Reading a minibinder interface on a bacterial helix-hairpin-helix protein

A surface that mixes greasy and acidic side chains poses an awkward chemical problem. A binder must cover the hydrocarbon without stranding nearby carboxylates away from water or a positive partner. Such a site lies on the target here, a bacterial helix-hairpin-helix DNA-binding motif class 1 domain-containing protein. All structures and binding outcomes below come from computer prediction, and none has been tested by experiment.

The target sequence is: MTNHEIARTFDKLAFFLALHDENDVKIHVYARAAKNIYDYPLGIEDMLLAGEDLTKIEGVGKILAQQIEDLVIIGSIQILKDMLKNYPESLHELSQIKGIGPKTILKIFVNHNIKSLAELKLFLQSGESLMISAPALSKIQEFLKK

The starting 66-residue minibinder is: MTKKERKFRRVLEKLARHYGFEGEDLERSVDIAMDYYRRFGPRAALRVQTARGEKQAAWLARHHHR

Modelled complex:
Amino acid sequence: MTNHEIARTFDKLAFFLALHDENDVKIHVYARAAKNIYDYPLGIEDMLLAGEDLTKIEGVGKILAQQIEDLVIIGSIQILKDMLKNYPESLHELSQIKGIGPKTILKIFVNHNIKSLAELKLFLQSGESLMISAPALSKIQEFLKK
Amino acid sequence: MTKKERKFRRVLEKLARHYGFEGEDLERSVDIAMDYYRRFGPRAALRVQTARGEKQAAWLARHHHR
Repeated sequence: MTNHEIARTFDKLAFFLALHDENDVKIHVYARAAKNIYDYPLGIEDMLLAGEDLTKIEGVGKILAQQIEDLVIIGSIQILKDMLKNYPESLHELSQIKGIGPKTILKIFVNHNIKSLAELKLFLQSGESLMISAPALSKIQEFLKK
Repeated sequence: MTKKERKFRRVLEKLARHYGFEGEDLERSVDIAMDYYRRFGPRAALRVQTARGEKQAAWLARHHHR
């Protein structure tokens, strides 16, 4: 598992924690860790297999180090697995849209049953209205033009 | 056992429990994989534990609804 794959998983964790309305401190911890993992100059899987202390990574404490181990060894993190019982994993794709946040994405999912970028595009092509603010709609339309 | 070996043994124990090994079967499975670790390194140990673990999980699914 690459550092980028580990980082993407932690970014996904931060995203779903924000959808679940967790406190900002917890969300920030995962977002900061994702950034530092992405930029880390050494292979984290190799460090783990060599018995090195993963808390050397800035922003990674004992709990996150354990979660990295679970991800690399077992292939999953329990808290993310639990959140994905309530949210489609593809919903994270909507976070690519610059200028819309998790609350707007949650509205799109809850009000329209839109679960992915592909579904969002088809919904808008059908001519139906999203129940979101005009600025948010403008940003989605900008993104979908490329 | 060295500090590195103790740490890696705990990783193998976690993986063995994930596949449904328990008690003496867990200890035996981890011992086999630790022998591979000492001889061929951590990736060889994980391959052996995964291969044996997948067989264990398949057997349990047929006999114990797990």

The target offers the hydrophobic Leu48, Leu49, Ile73 and Ile74, the acidic Glu45, Asp46, Glu69 and Asp70, and a loop at Gly51. From the binder's first helix, Lys7 hydrogen-bonds to the Gly51 backbone, Val11 and Leu15 rest on Ile73, and His18 on Ile74. Lys14 also lies against Ile74 and forms salt bridges with Glu69 and Asp70. From the binder's third helix, Pro42 and Arg43 touch Leu49, Arg43 pairs with Glu45 and Asp46, and Leu46 meets Ile73.

Substitutions are always in the binder. Each variant is built from and compared with the working design, the best one so far, which changes only when a variant beats it.

Lys14Arg with Arg43Ala is predicted to impair binding. The variant cannot be placed reliably on the target, so its contacts are unknown. Alanine cannot replace Arg43's salt bridges to the target's Glu45 and Asp46, while position 14 keeps its charge but changes shape. Either could be responsible.

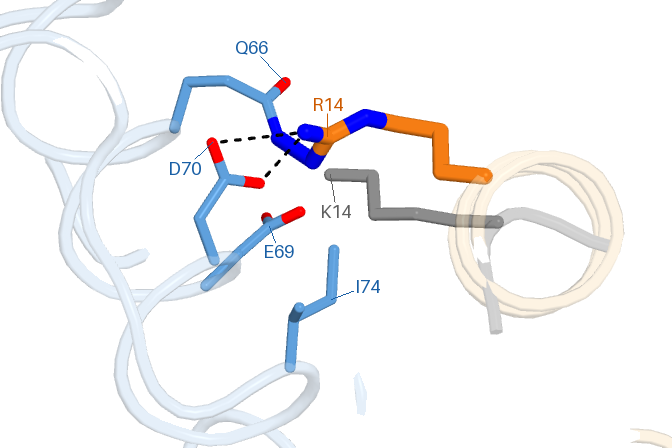
Lys14Arg near the target's Gln66, Glu69, Asp70 and Ile74, with the old side chain gray, the new one orange and target residues blue. Dashes in these pictures mark polar contacts in a single prediction; the text counts only contacts that most of the models share.

Phe8His with Arg43Glu is a poorer predicted binder, also with an uncertain placement. The binder's Phe8 only grazes the target's Leu49. Glutamate at 43 would face the acids that arginine pairs with, making repulsion a plausible cause.

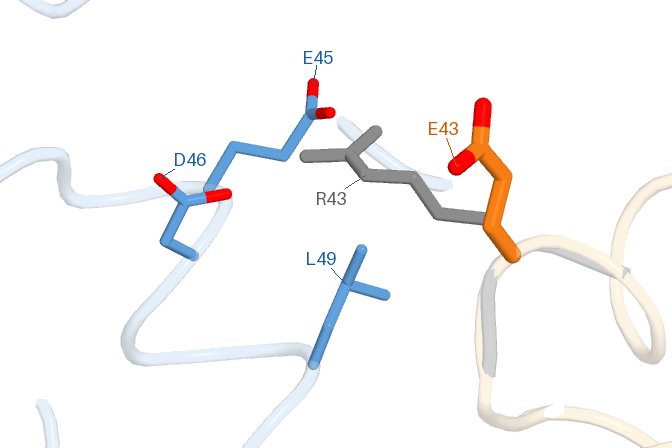
Arg43Glu, laid onto the earlier design's pose, near the target's Glu45, Asp46 and Leu49.

Phe8Tyr with Arg43Lys underperforms in silico, and no dependable binding mode emerges. Both changes are conservative. Lysine stays positive but lacks arginine's broad guanidinium group, which may matter between the target's Glu45 and Asp46. The hydroxyl added at binder position 8 could equally be at fault.

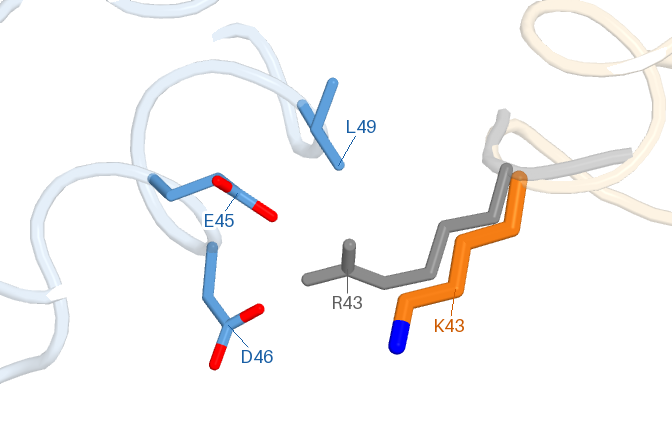
Arg43Lys, laid onto the earlier design's pose, near the target's Glu45, Asp46 and Leu49.

Ala44Glu is predicted to improve binding and becomes the working design. Neither side chain makes steady contact with the target, although the binder's nearby Leu46 now reaches the target's Leu49. The effect may be indirect, perhaps a small adjustment of the third helix.

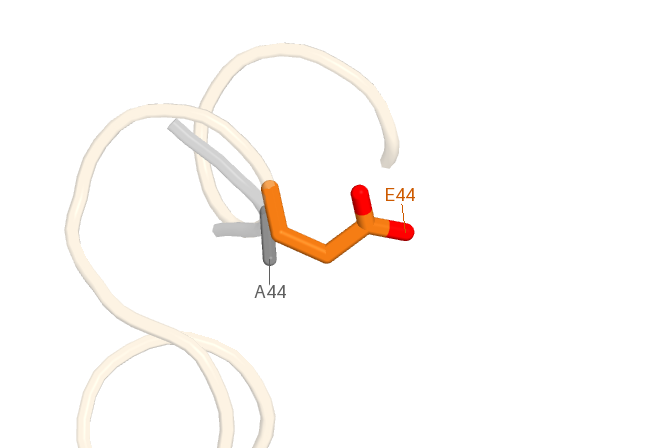
Ala44Glu, with no target residue close enough to be drawn.

Lys14Gln with Leu46Ala brings a large predicted loss and leaves the binder's position unresolved. Neutral glutamine cannot form salt bridges with the target's Glu69 and Asp70, and alanine is probably too short to span its Leu49 and Ile73. The two effects cannot be separated.

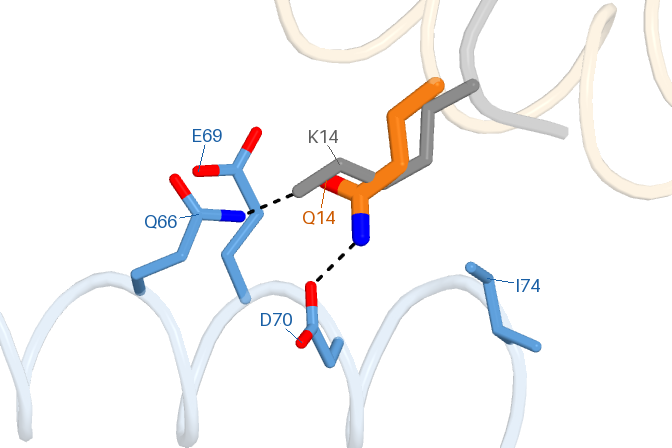
Lys14Gln near the target's Gln66, Glu69, Asp70 and Ile74.

Lys7Leu with Arg43Leu is a much poorer predicted binder, with no trustworthy placement. Leucine's side chain can supply neither Lys7's hydrogen bond to the target's Gly51 nor Arg43's salt bridges. Extra hydrocarbon seems a poor trade for these polar links.

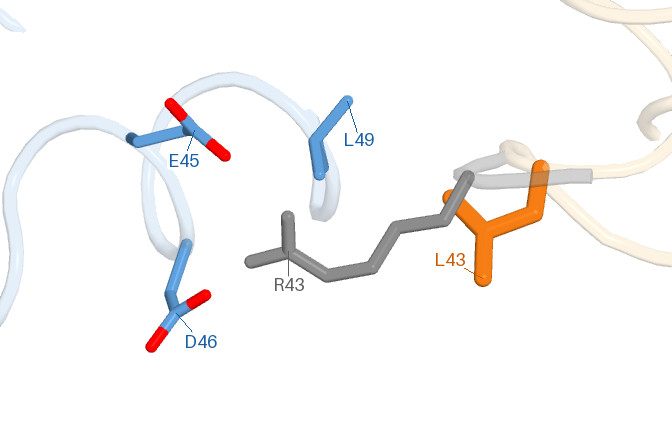
Arg43Leu near the target's Glu45, Asp46 and Leu49.

Lys4Met with Pro42Phe gives a predicted loss. Met4 only brushes the target's Ala50 and Gly51, and Phe42 sits on its Leu49 as proline did. The binder's Phe8 gains contact with Gly51, but its Arg43 and Leu46 both lose Leu49. The bulky ring may be crowding its neighbours off that leucine.

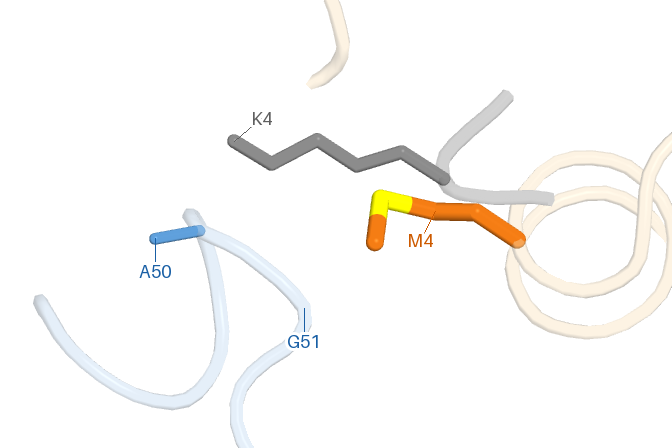
Lys4Met near the target's Ala50 and Gly51.

Val11Leu with Ala57Glu strongly outperforms in silico, and both substitutions enter the working design. Where valine touched only the target's Ile73, leucine also reaches Leu48 and Glu69, and the binder's Lys14 now lies against Glu69 as well. Position 57 has no steady target contact before or after. A better fit from the longer leucine is the likelier explanation, though it is not tested alone.

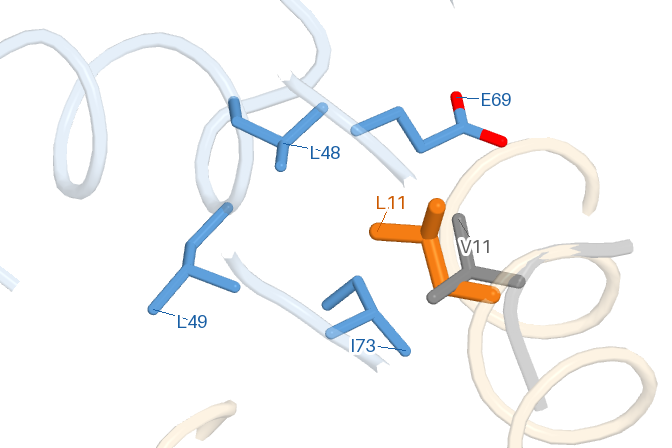
Val11Leu among the target's Leu48, Leu49, Glu69 and Ile73.

Lys14Arg, now on its own, is predicted to impair binding severely. Arginine keeps the salt bridges to the target's Glu69 and Asp70 but loses lysine's packing against Glu69 and Ile74, while the binder's Leu15 picks up Ile74. Charge alone is apparently insufficient here. Lysine seems to fit because its carbon chain lies along the surface as its tip meets the acids.

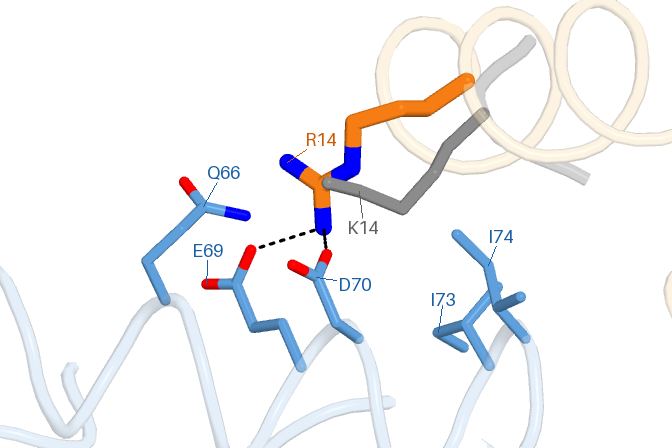
Lys14Arg near the target's Gln66, Glu69, Asp70, Ile73 and Ile74.

Lys4Arg with Leu46Ser underperforms by a wide margin in silico. Arg4 adds a hydrogen bond to the backbone of the target's Ala50, but small, polar Ser46 gives up both Leu49 and Ile73. The binder's Lys14 also loses its packing on Glu69. A hydrogen bond at the rim probably cannot repay the lost hydrophobic cover.

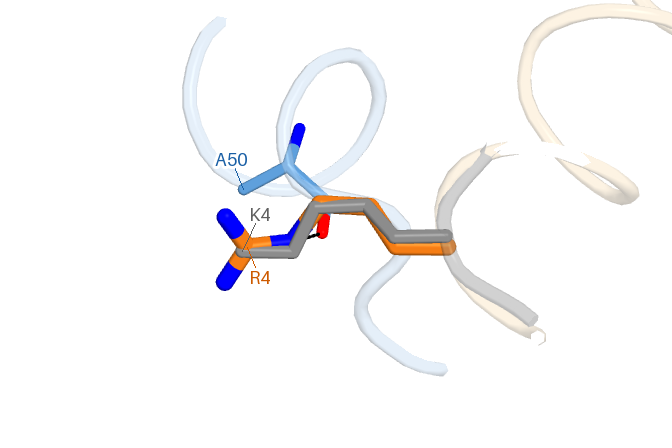
Lys4Arg beside the target's Ala50.

Leu11Phe with Leu15Pro produces a large predicted loss, and the complex is too uncertain to read. Phenylalanine may be too big for the space between the target's Leu48, Glu69 and Ile73. Proline lacks a backbone amide hydrogen and may disrupt the binder's first helix.

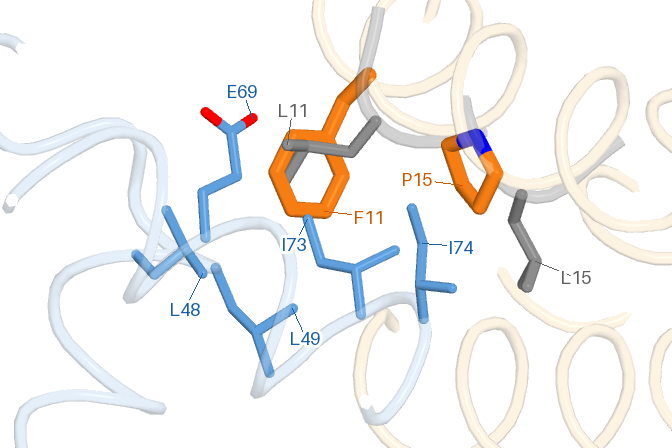
Leu11Phe and Leu15Pro near the target's Leu48, Leu49, Glu69, Ile73 and Ile74.

Arg43Asp makes a far poorer predicted binder. The salt bridges to the target's Glu45 and Asp46 disappear, and only a glancing contact with Leu49 remains. This change isolates position 43, and suggests that a short, negative side chain suits this acidic edge badly.

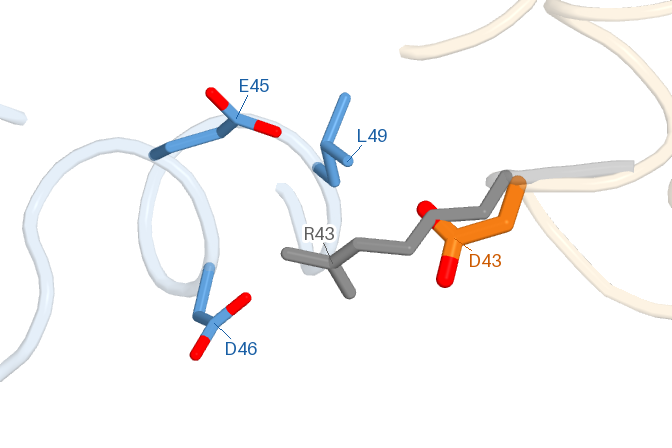
Arg43Asp near the target's Glu45, Asp46 and Leu49.

Leu46Met leaves predicted binding about the same, so leucine stays. Methionine covers the target's Leu49 and Ile73 just as leucine does, as one might expect of a flexible hydrophobic side chain of similar size.

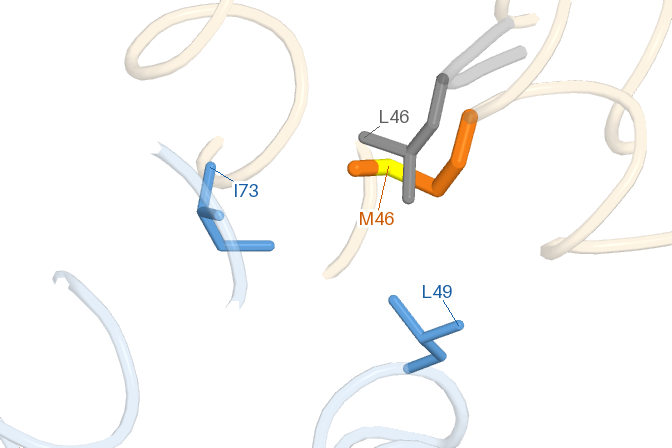
Leu46Met against the target's Leu49 and Ile73.

Leu46Phe is predicted to impair binding. The ring still touches the target's Leu49 and Ile73, but the binder's Lys14 loses its packing on Glu69 and Ile74, and Arg43 its packing on Leu49. A larger, stiffer group may prop the surfaces apart, so the cost appears at other positions.

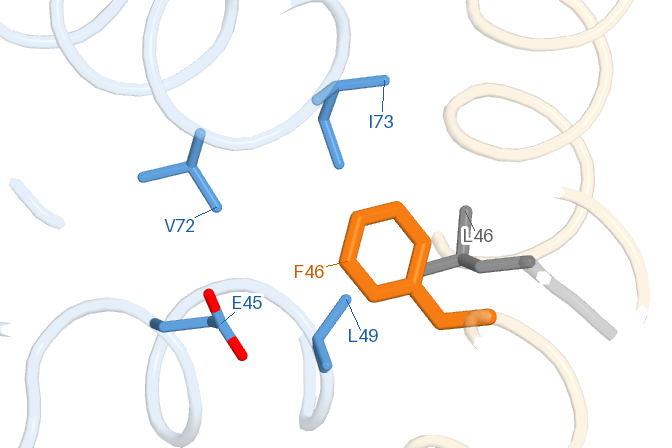
Leu46Phe near the target's Glu45, Leu49, Val72 and Ile73.

Leu11Ile with Arg47Lys gives a predicted loss. Isoleucine keeps the target's Leu48 and Ile73 but misses Glu69, against which the binder's Lys14 also stops packing. Position 47 makes no steady target contact either way. Isoleucine, like valine, branches next to the backbone, so leucine's advantage may lie in its shape.

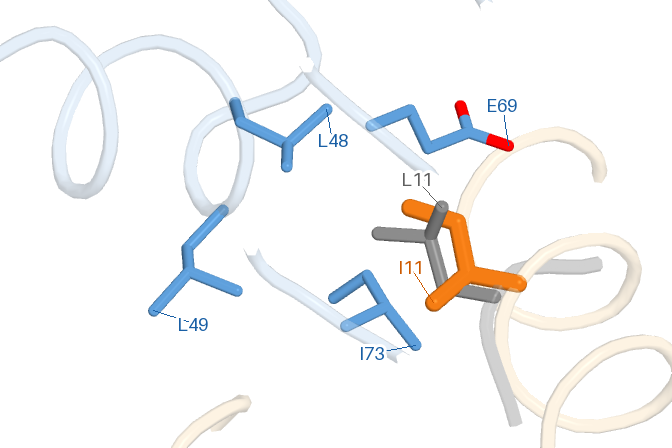
Leu11Ile among the target's Leu48, Leu49, Glu69 and Ile73.

His18Ile sharply underperforms in silico, with no reliable placement. Histidine rests on the target's Ile74, so a greasier residue might look attractive. Its flat, partly polar ring may suit this edge better than a branched hydrocarbon, but the contacts do not establish why.

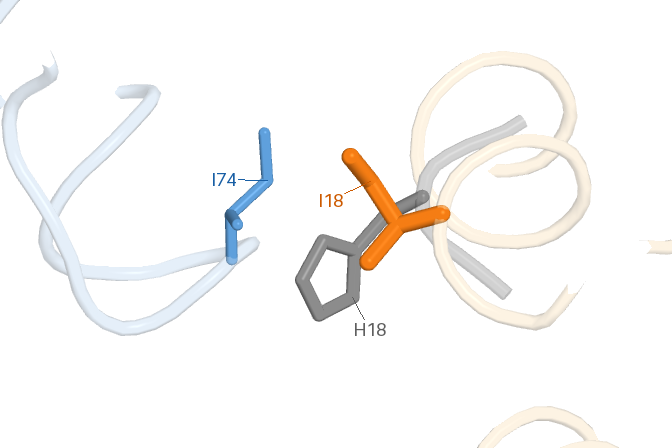
His18Ile beside the target's Ile74.

His18Val with Arg43Ile is a much poorer predicted binder and again has no settled position. It removes both the ring on the target's Ile74 and the charge facing Glu45 and Asp46. Earlier single substitutions suggest that either change could be costly.

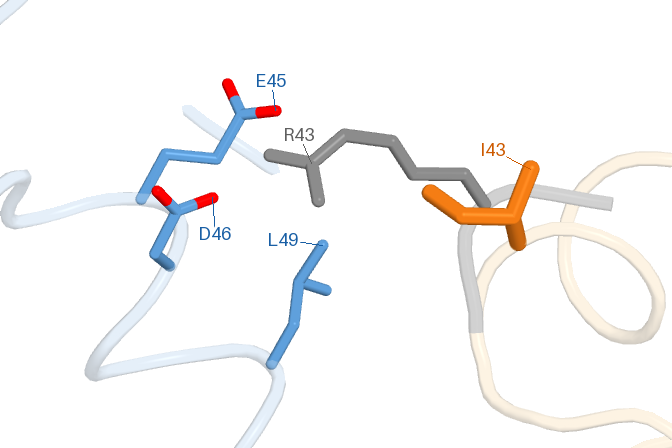
Arg43Ile near the target's Glu45, Asp46 and Leu49.

Pro42Met with Leu46Glu brings a large predicted loss and an indeterminate binding mode. Glutamate would put a charge against the target's hydrophobic Leu49 and Ile73, on an already acidic surface. Replacing proline may also alter how the binder's third helix meets Leu49.

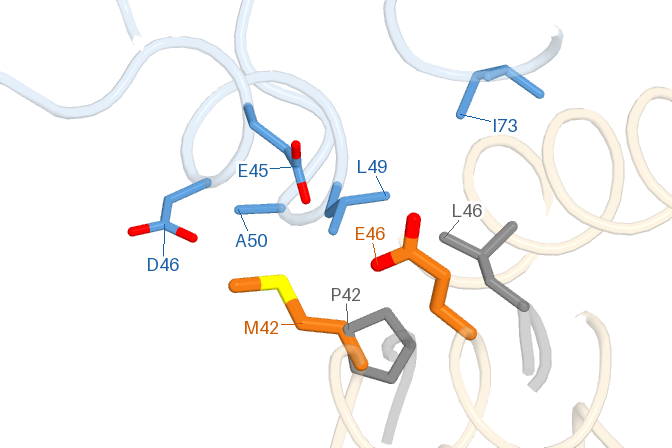
Pro42Met and Leu46Glu near the target's Glu45, Asp46, Leu49, Ala50 and Ile73.

Leu15Arg with Gln49Met is predicted to improve binding and becomes the working design. Arginine keeps leucine's contact with the target's Ile73 and adds hydrogen bonds to the backbone of Val72 and Ile73. Binder position 49 has no steady target contact in either form. Arginine's pairing of a carbon stem with a polar tip probably explains the gain, although methionine may contribute indirectly.

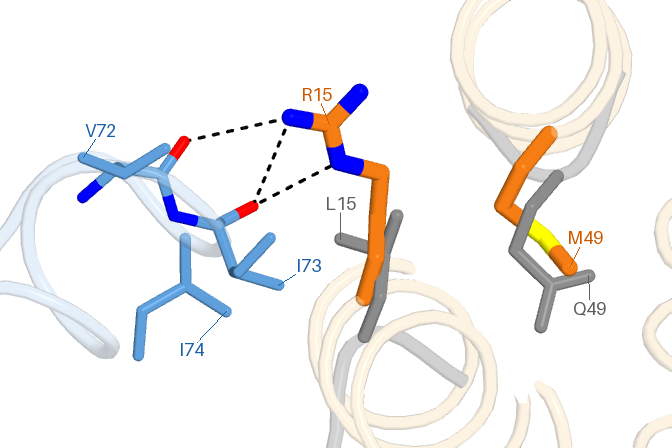
Leu15Arg and Gln49Met, with the target's Val72, Ile73 and Ile74.

This design is the best overall and a far better predicted binder than the start. It carries Val11Leu, Leu15Arg, Ala44Glu, Gln49Met and Ala57Glu. In its confidently modelled interface, the binder's Arg10 also pairs with the target's Glu69, while Arg43 retains only Asp46 as a partner and Leu46 only Leu49.

Its sequence is: MTKKERKFRRLLEKRARHYGFEGEDLERSVDIAMDYYRRFGPREALRVMTARGEKQEAWLARHHHR

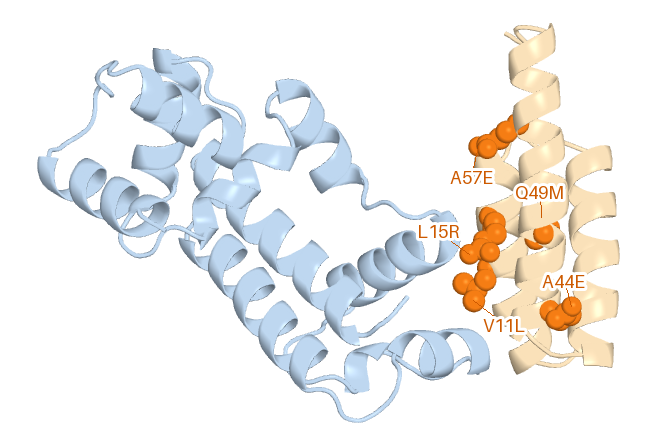
The whole final complex, with the target pale blue, the binder pale orange and side chains that differ from the start as orange spheres.

For this target, the predictions favor closely fitted hydrophobic residues bordered by positive ones. In the centre, they favor leucine at binder position 11, against the target's Leu48, Glu69 and Ile73, and leucine or methionine at 46, beside Pro42 on the target's Leu49. Around these, they favor lysine at 14 for the target's Glu69 and Asp70, arginine at 43 for its Asp46, and histidine at 18 on its Ile74. The binder's Lys7 and Arg15 add hydrogen bonds to the target backbone, though neither is tested alone.

The predictions argue against an acid at binder position 43, a bulky ring at 46, arginine at 14 and isoleucine at 18. Less directly, from paired substitutions, they discourage small or polar residues at 46, early branching at 11 and proline within the first helix. Keeping the right charge or hydrophobicity is only a beginning, because shape appears to decide whether the neighbouring contacts survive.